# Side-chain swaps in a nanobody against a Bacteroidales replication protein

Target, a replication protein from Bacteroidales (possibly a single domain of it): MNTRLSKKETMVYGNIEVMADVIGGNKYFTFAELYDFDLDNTKDELKEILNSLTEKGYLKSFNDFDKTYRVLK

Starting nanobody, numbered sequentially along the chain: QVQLVESGGGSVQAGGSLRLSCAASGRSLSEYIVAWFRQAPGKERENVAVIGRRGVITYYAESVKGRFTISRDNAKNTVYLQMNSLKPEDTAVYYCAAVYGNPSSLTSPGEYDYWGQGTQVTVSS

Co-folded model of the target and the binder:
């Protein structure tokens, strides 16, 4: 399923891009890193958005202890 | 609004160490991204280091990697820059800066809304 992003998903995906440009792991980030950057969402809201981005094919979730994601596009 | 005051600057011989502090008042820094910038005479202000709101993200300019460490203590409302193995090229006025919200760049001075007055660091050979 390849669907367009909601407004919130677009903003969070943009934050992922800004954060990733600086932290040196261009395509990889952890939940903790994103939460460290994103002001606008609670932990639960951010988890829901990341799950949706993963379902829509923008991210891969590794389901590891560190809650790592990879940017797919 | 938040007010930032840097301290800990001074003169040191090359190879020495200094620790800069950026103390905030008016608001808690815990929701701010904080960065250190520096400006040498006749040069543009440049990013030195960035720290995320909870200290998870850290970034360092290539010229200071391995020598400088940014940290924060949100209970003391303070951000630090530990500067080791100092070189004459590190001579500059050092500024801390903070932004509330989601900046489009972590290293651009124009993205930071609040600035301290600066503290002078002078490294002699």
């Amino acid at each position: 399923m390849n669907t367009r992003l909601s407004k919130k998903e677009t903003m969070v995906y943009g934050n992922i891009e800004v954060m990733a440009d600086v932290i040196g792991g261009n395509k990889y980030f952890t939940f903790a890193e994103l939460y460290d950057f994103d002001l606008d969402n609670t932990k639960d809201e951010l988890k829901e958005i990341l799950n949706s981005l993963t379902e829509k094919g923008y991210l891969k979730s590794f389901n590891d202890f560190d809650k790592t994601y990879r940017v797919l596009k | 609004q938040v007010q930032l005051v840097e301290s800990g600057g001074g003169s040191v011989q090359a190879g020495g160490s200094l620790r800069l502090s950026c103390a905030a008042s008016g608001r808690s820094l815990s929701e701010y991204i904080v960065a250190w910038f520096r400006q040498a005479p006749g040069k543009e202000r440049e990013n030195v280091a960035v720290i995320g709101r909870r200290g998870v993200i850290t970034y360092y300019a290539e010229s200071v990697k391995g020598r400088f460490t940014i940290s924060r203590d949100n209970a003391k409302n303070t951000v630090y820059l530990q500067m080791n193995s100092l070189k004459p090229e590190d001579t500059a006025v050092y500024y801390c800066a903070a932004v509330y919200g989601n900046p489009s760049s972590l290293t651009s001075p124009g993205e930071y809304d609040y600035w301290g007055q600066g503290t002078q660091v002078t490294v002699s050979s």

All structures and binding outcomes described here were computed, and none was measured.

## 1. L106Y

The L106Y candidate ranked worse than the starting nanobody and was dropped. Leu106, in the binder's CDR3, had rested against Val22 and Phe37 of the target. With tyrosine the complex could not be modelled reliably, so the larger ring may have fitted this hydrophobic patch poorly in the starting context.

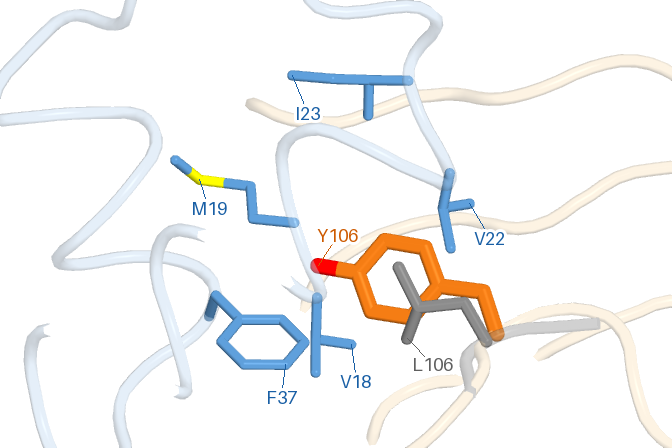
L106Y near target Val18, Val22 and Phe37, with the old side chain in gray, the new one in orange and target residues in blue. Only one of the repeated predictions is pictured each time, with dashes for its possible hydrogen bonds; some don't hold up in repeat predictions, and the text doesn't count them.

## 2. Y100R

Y100R left predicted binding about the same, and the parent sequence was retained. Tyrosine and arginine at this CDR3 position both leaned on target Leu39, suggesting that the contact did not require a ring. The hydrogen bond from binder Asn102 to the Leu39 backbone disappeared at no evident cost.

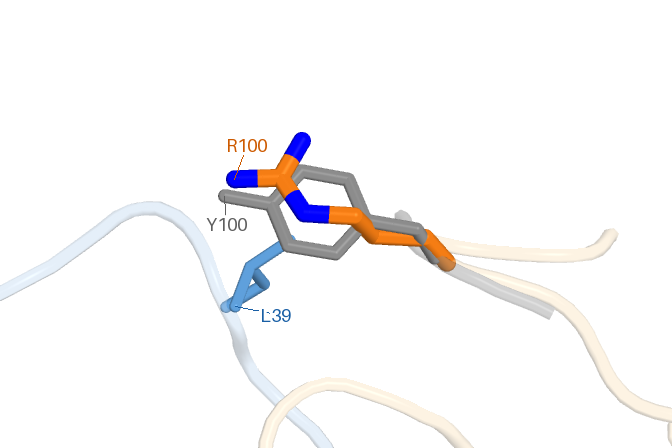
Y100R beside target Leu39.

## 3. G52R/G55K

G52R/G55K was far less likely to bind, by the model, and was discarded. Both CDR2 glycines had only grazed target Asp36, and the candidate had no dependable docked structure. Long cationic chains might seem suited to an aspartate, but they could have crowded the loop or restricted its backbone. The two effects were not separated.

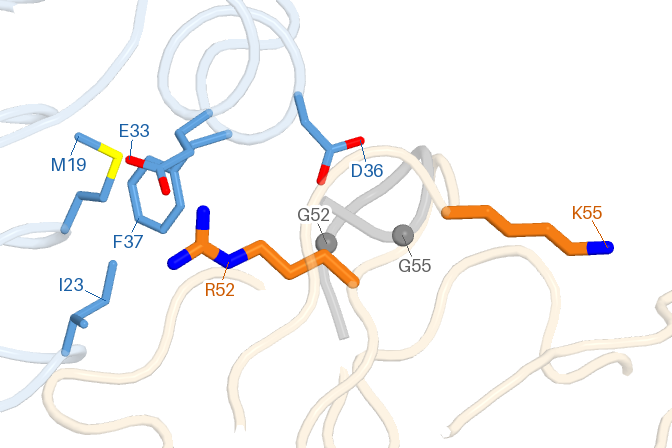
G52R/G55K near target Glu33, Asp36 and Phe37.

## 4. S104D

S104D outperformed the starting nanobody in silico and became the parent sequence. Serine and aspartate at this CDR3 position each made only marginal contact with target Val18, so the contacts did not explain the gain.

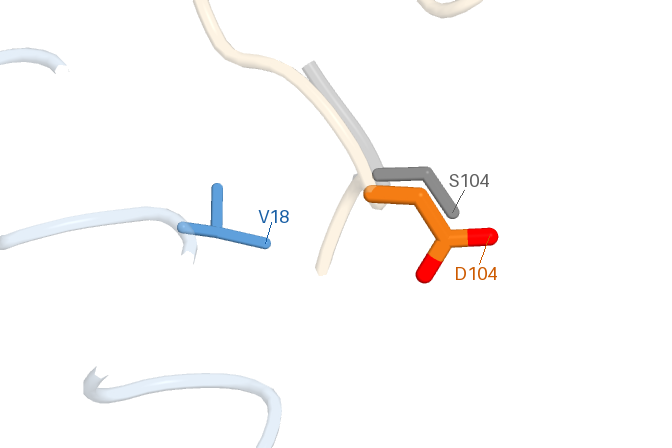
S104D beside target Val18.

## 5. R53Y

With R53Y, predicted binding was far weaker, and the swap was not kept. Arg53 in CDR2 had lain against target Asp36 and Leu39, bonding to Asp36 through its own backbone and to the backbone of Phe37 through its side chain. No trustworthy binding mode emerged with tyrosine. In this background, the ring apparently could not substitute for arginine's flexible hydrogen-bond donor.

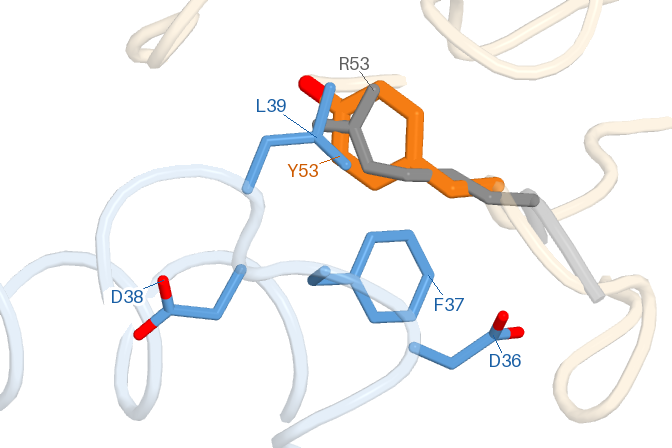
R53Y near target Asp36, Phe37, Asp38 and Leu39.

## 6. I57V/L106Y

The I57V/L106Y candidate was predicted to bind more tightly and replaced the parent sequence. In CDR2, Ile57 had contacted target Met19, Ile23, Glu33 and Asp36. The smaller valine sat against Val22, Ile23, Glu33 and Phe37, keeping the backbone hydrogen bond to Asp36. Tyr106 retained leucine's contacts with Val22 and Phe37 and also reached Val18.

Elsewhere, binder Arg53 lost a backbone hydrogen bond to Asp36, Asn102 lost its bond to the Leu39 backbone, and Pro103 left Phe37. Since both swapped residues shared one hydrophobic patch, valine may have made room for the tyrosine disfavored in candidate 1. However, Asp104 had also arrived since then, and neither swap was isolated here.

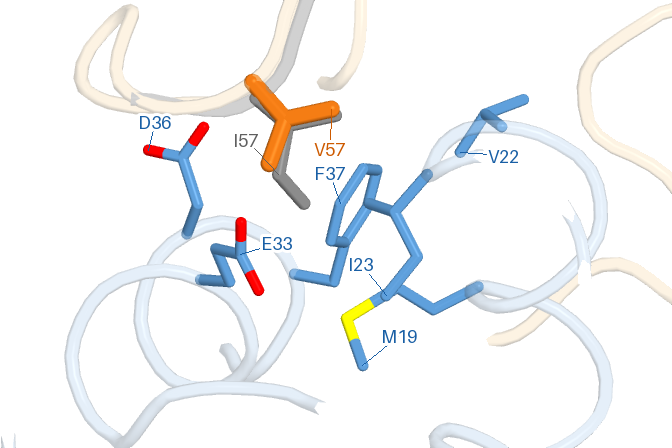
I57V among target Met19, Val22, Ile23, Glu33, Asp36 and Phe37.

## 7. E31W

E31W underperformed in silico and was set aside. Glu31 in CDR1 had only brushed target Leu39, and tryptophan did no more. The large ring gained no real packing, although the contacts gave no clear reason for the decline.

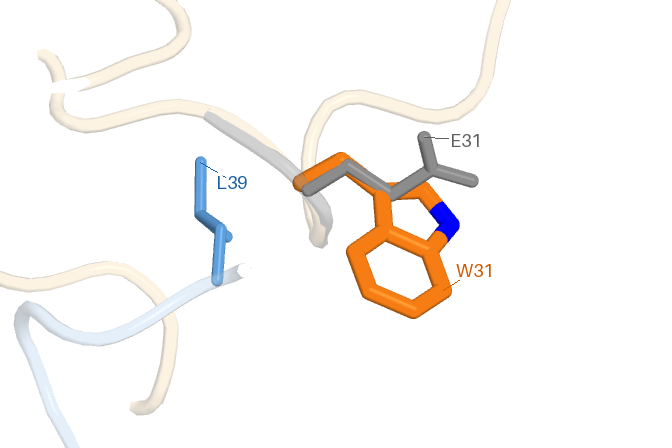
E31W beside target Leu39.

## 8. Y106F

Y106F ranked far worse, so Tyr106 stayed. The tyrosine had covered target Val18, Val22 and Phe37, whereas the phenylalanine candidate could not be placed with confidence. Only a hydroxyl was removed, which suggested that it mattered, perhaps at the solvent-facing rim of the patch. No hydrogen bond to the target accounted for this.

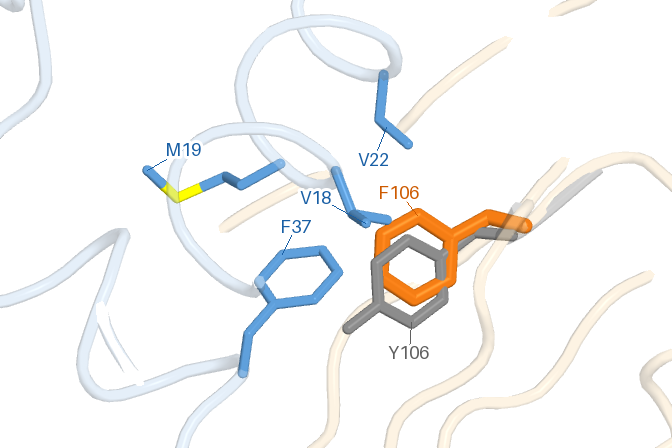
Y106F near target Val18, Met19, Val22 and Phe37.

## 9. R53Y

R53Y, now on the sequence carrying Val57 and Tyr106, gave stronger predicted binding and was carried forward. Arginine had bonded to the backbone of target Phe37 and touched Leu39. Tyrosine gave up that bond but spread along Asp36, Phe37, Asp38 and Leu39, preserving the main-chain hydrogen bond with Asp36.

Binder Arg54 gained a bond to the Asp38 backbone and Tyr106 reached Met19, while Val56 drew away from Glu33 and Val57 from Val22. This parent differed from that of candidate 5 only by I57V/L106Y, so that pair had probably seated the binder in a way that let the ring lie along the target.

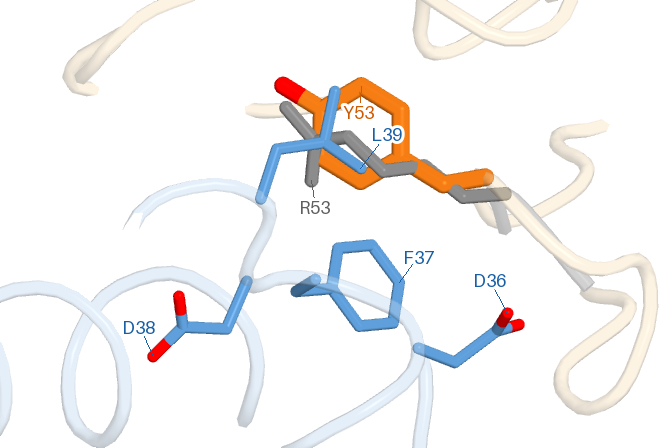
R53Y alongside target Asp36, Phe37, Asp38 and Leu39.

## 10. E31M/R54Y

E31M/R54Y was predicted to bind far more weakly and went no further. Glu31 had been peripheral, scarcely meeting target Leu39. Arg54 in CDR2 had stacked against Tyr35 and hydrogen-bonded to its side chain, to the backbones of Tyr35 and Asp38, and through its own backbone to Asp36. The modelled complex was unreliable. Loss of arginine's network was the likelier cause, but a contribution from methionine could not be excluded.

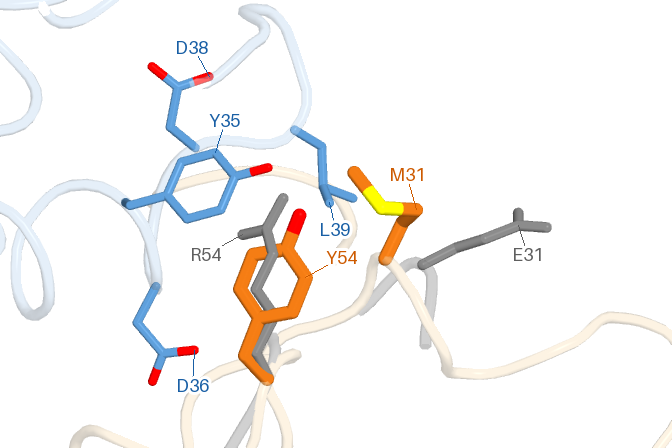
E31M/R54Y laid onto the earlier design's pose, near target Tyr35, Asp36, Asp38 and Leu39.

## 11. Y53K

Y53K ranked worse, leaving the parent sequence unchanged. Lysine kept the main-chain bond with target Asp36 and the packing against Asp36 and Leu39, but lost the ring's packing against Phe37 and Asp38. It bonded to the Asp38 backbone, while binder Arg54 ceased to do so and Val56 regained Glu33. Broad aromatic contact seemed more valuable here than a positive charge, despite the nearby aspartates.

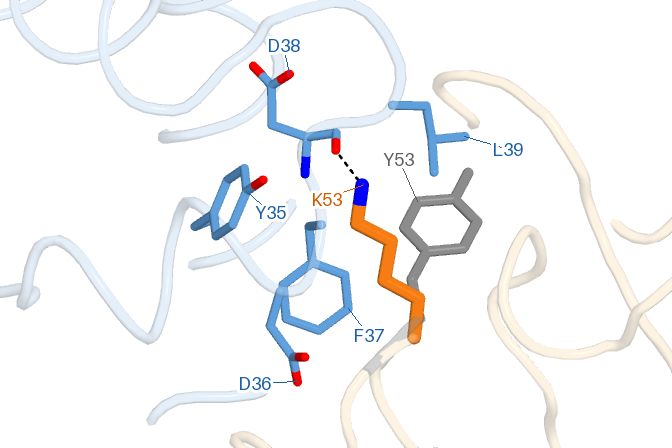
Y53K near target Tyr35, Asp36, Phe37, Asp38 and Leu39.

## 12. G52H

The model made G52H far less likely to bind, and glycine was retained. Gly52 had lightly touched target Asp36 and Phe37, and histidine yielded no credible placement. Together with candidate 3, this suggested that there was little room for a bulky side chain where CDR2 approached the target.

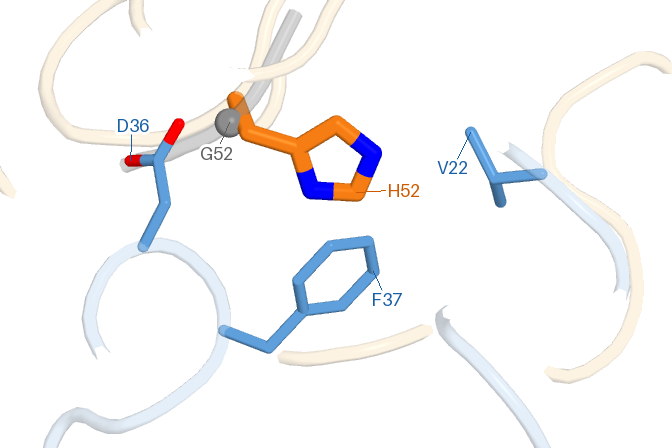
G52H near target Val22, Asp36 and Phe37.

## 13. D104K

D104K outperformed the parent sequence in silico and took its place. Lysine, like aspartate, only skimmed target Val18, leaving the gain unexplained by contacts. The target's net negative charge might favor lysine, but aspartate had earlier ranked above serine, so no simple charge rule fitted both results.

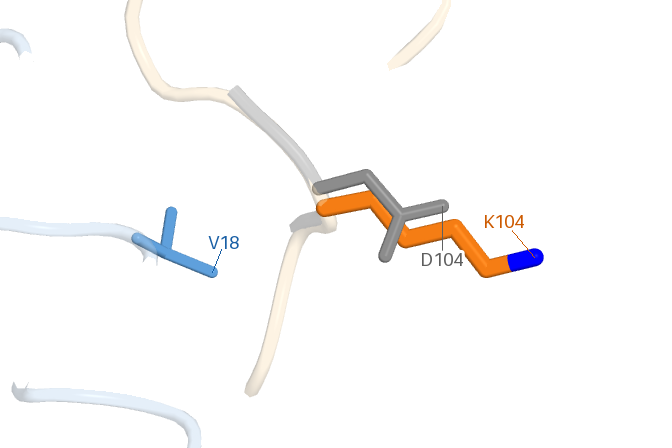
D104K beside target Val18.

## 14. V57I

Predicted binding was weaker with V57I, and the reversion was not adopted. Isoleucine kept valine's contacts with target Glu33 and Phe37 and the backbone bond to Asp36. It also pressed against Asp36 but lost Ile23, and binder Val56 lost Ala32. The extra carbon may have nudged CDR2 out of position. This single swap supported a benefit from valine itself in this background.

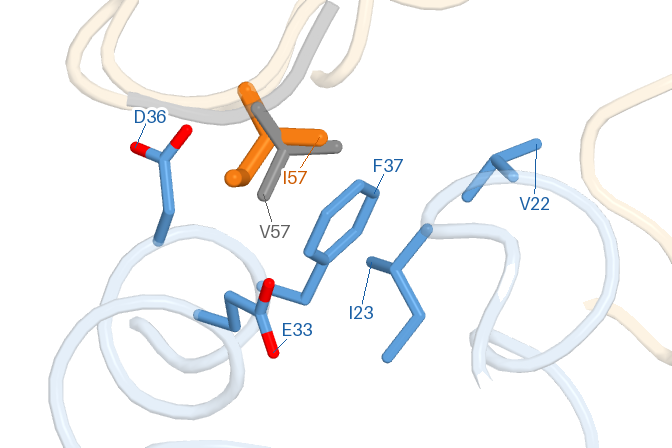
V57I among target Val22, Ile23, Glu33, Asp36 and Phe37.

## 15. Y53R

Y53R ranked far worse, and the parent sequence stood. Arginine retained backbone bonding to target Asp36, touched Leu39 and bonded to the backbones of Tyr35 and Asp38, but lacked tyrosine's packing along Asp36, Phe37 and Asp38. Binder Asn102 gained packing and a hydrogen bond with Asn15, and Val56 regained Glu33. As with Lys53, Arg54 lost its bond to the Asp38 backbone. Adjacent cations may have competed for that site, and the added bonds apparently did not make up for the ring.

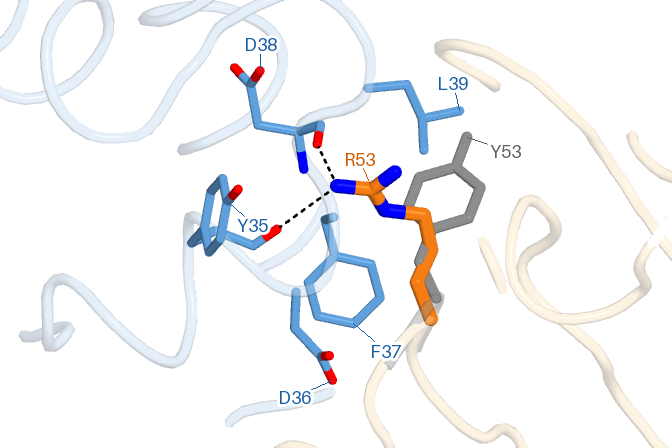
Y53R near target Tyr35, Asp36, Phe37, Asp38 and Leu39.

## 16. V56F

V56F performed about as well as the parent sequence in silico and was not taken forward. Both CDR2 residues contacted target Ala32 and Asp36 and made a backbone hydrogen bond to Asp36. Phenylalanine additionally reached Glu33. The position seemed to tolerate bulk, with little to gain from a ring against this largely acidic surface.

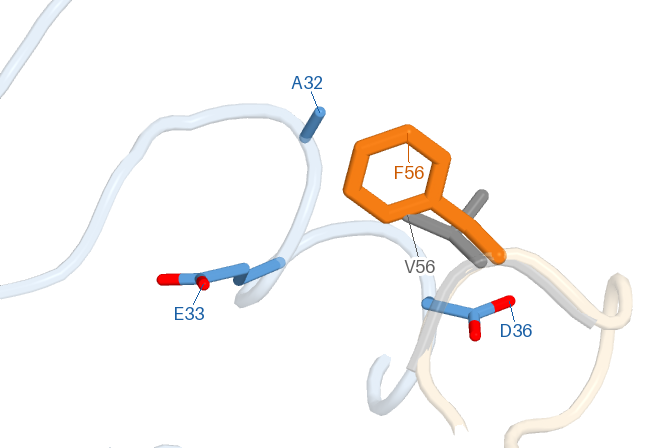
V56F beside target Ala32, Glu33 and Asp36.

## 17. R54T

The R54T candidate was predicted to bind far more weakly and was discarded. Threonine kept the backbone bond to target Asp36 and added a side-chain bond to it, but lost arginine's interactions with Tyr35 and Asp38. Binder Gly55 also lost its backbone bond to Asp36 and Val56 left Ala32, although Val50 gained contact with Val22. The short side chain probably could not anchor this part of the loop.

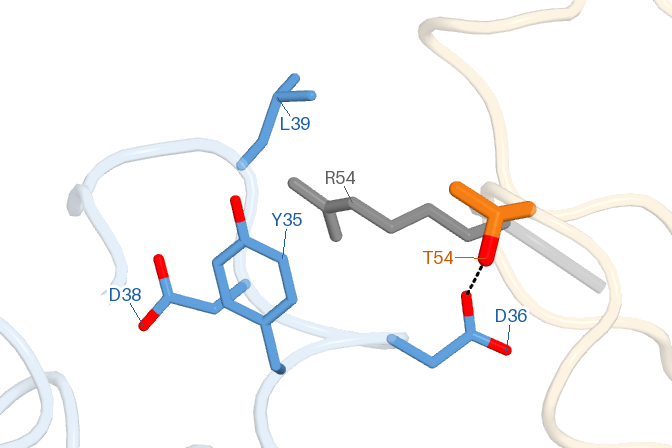
R54T near target Tyr35, Asp36, Asp38 and Leu39.

## 18. R54K/Y106P

R54K/Y106P underperformed by a wide margin in silico and was not retained. Arg54 had engaged target Tyr35, Asp36 and Asp38, while Tyr106 had covered Val18, Met19, Val22 and Phe37. The candidate's position on the target was uncertain. Lysine preserves charge but lacks arginine's flat, multi-donor head group, and proline removes the aromatic ring while constraining the backbone. Either could have caused the decline.

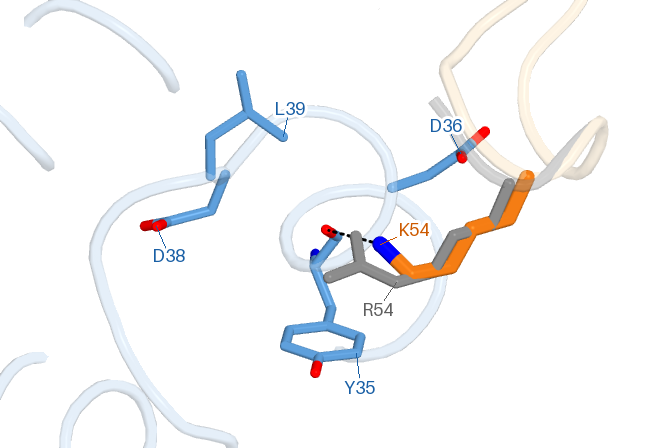
R54K near target Tyr35, Asp36, Asp38 and Leu39.

## Final design and predicted preferences of the target

The best design was candidate 13, carrying R53Y/I57V/S104K/L106Y. It ranked far better than the starting nanobody, and its interface was predicted with confidence.

Final sequence: QVQLVESGGGSVQAGGSLRLSCAASGRSLSEYIVAWFRQAPGKERENVAVIGYRGVVTYYAESVKGRFTISRDNAKNTVYLQMNSLKPEDTAVYYCAAVYGNPKSYTSPGEYDYWGQGTQVTVSS

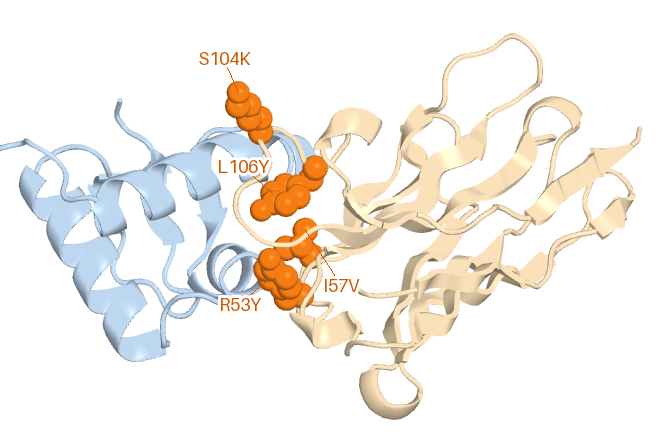
The final complex, with the target in pale blue, the binder in pale orange and side chains that differ from the start as orange spheres.

The predictions favored a CDR2 loop fitted closely around target Asp36, which accepted or shared backbone hydrogen bonds with binder residues 53 to 57. Position 52 did best as glycine, and Gly55 was changed only as part of an unfavorable pair. Position 54 favored arginine, long enough to lie against Tyr35 and bond to the Tyr35 and Asp38 backbones. Position 53 favored tyrosine along Asp36 to Leu39, but only once Val57 and Tyr106 were present.

The modelled interface also relied on the target's hydrophobic patch of Val18, Met19, Val22, Ile23 and Phe37. This favored a compact valine at binder position 57 together with tyrosine at 106, supported by Ile33 against Phe37 and Tyr59 against Val22. Lysine was preferred at 104 for reasons the contacts did not reveal, while positions 56 and 100 tolerated the swaps tried.

The predictions argued against bulk at 52, tryptophan at 31, replacement of Arg54, phenylalanine at 106, and a cation at 53 in the later backgrounds. Adding positive charge near the target's acidic residues was no dependable route to stronger predicted binding, and swaps disfavored in one background could merit retesting after their neighbors changed.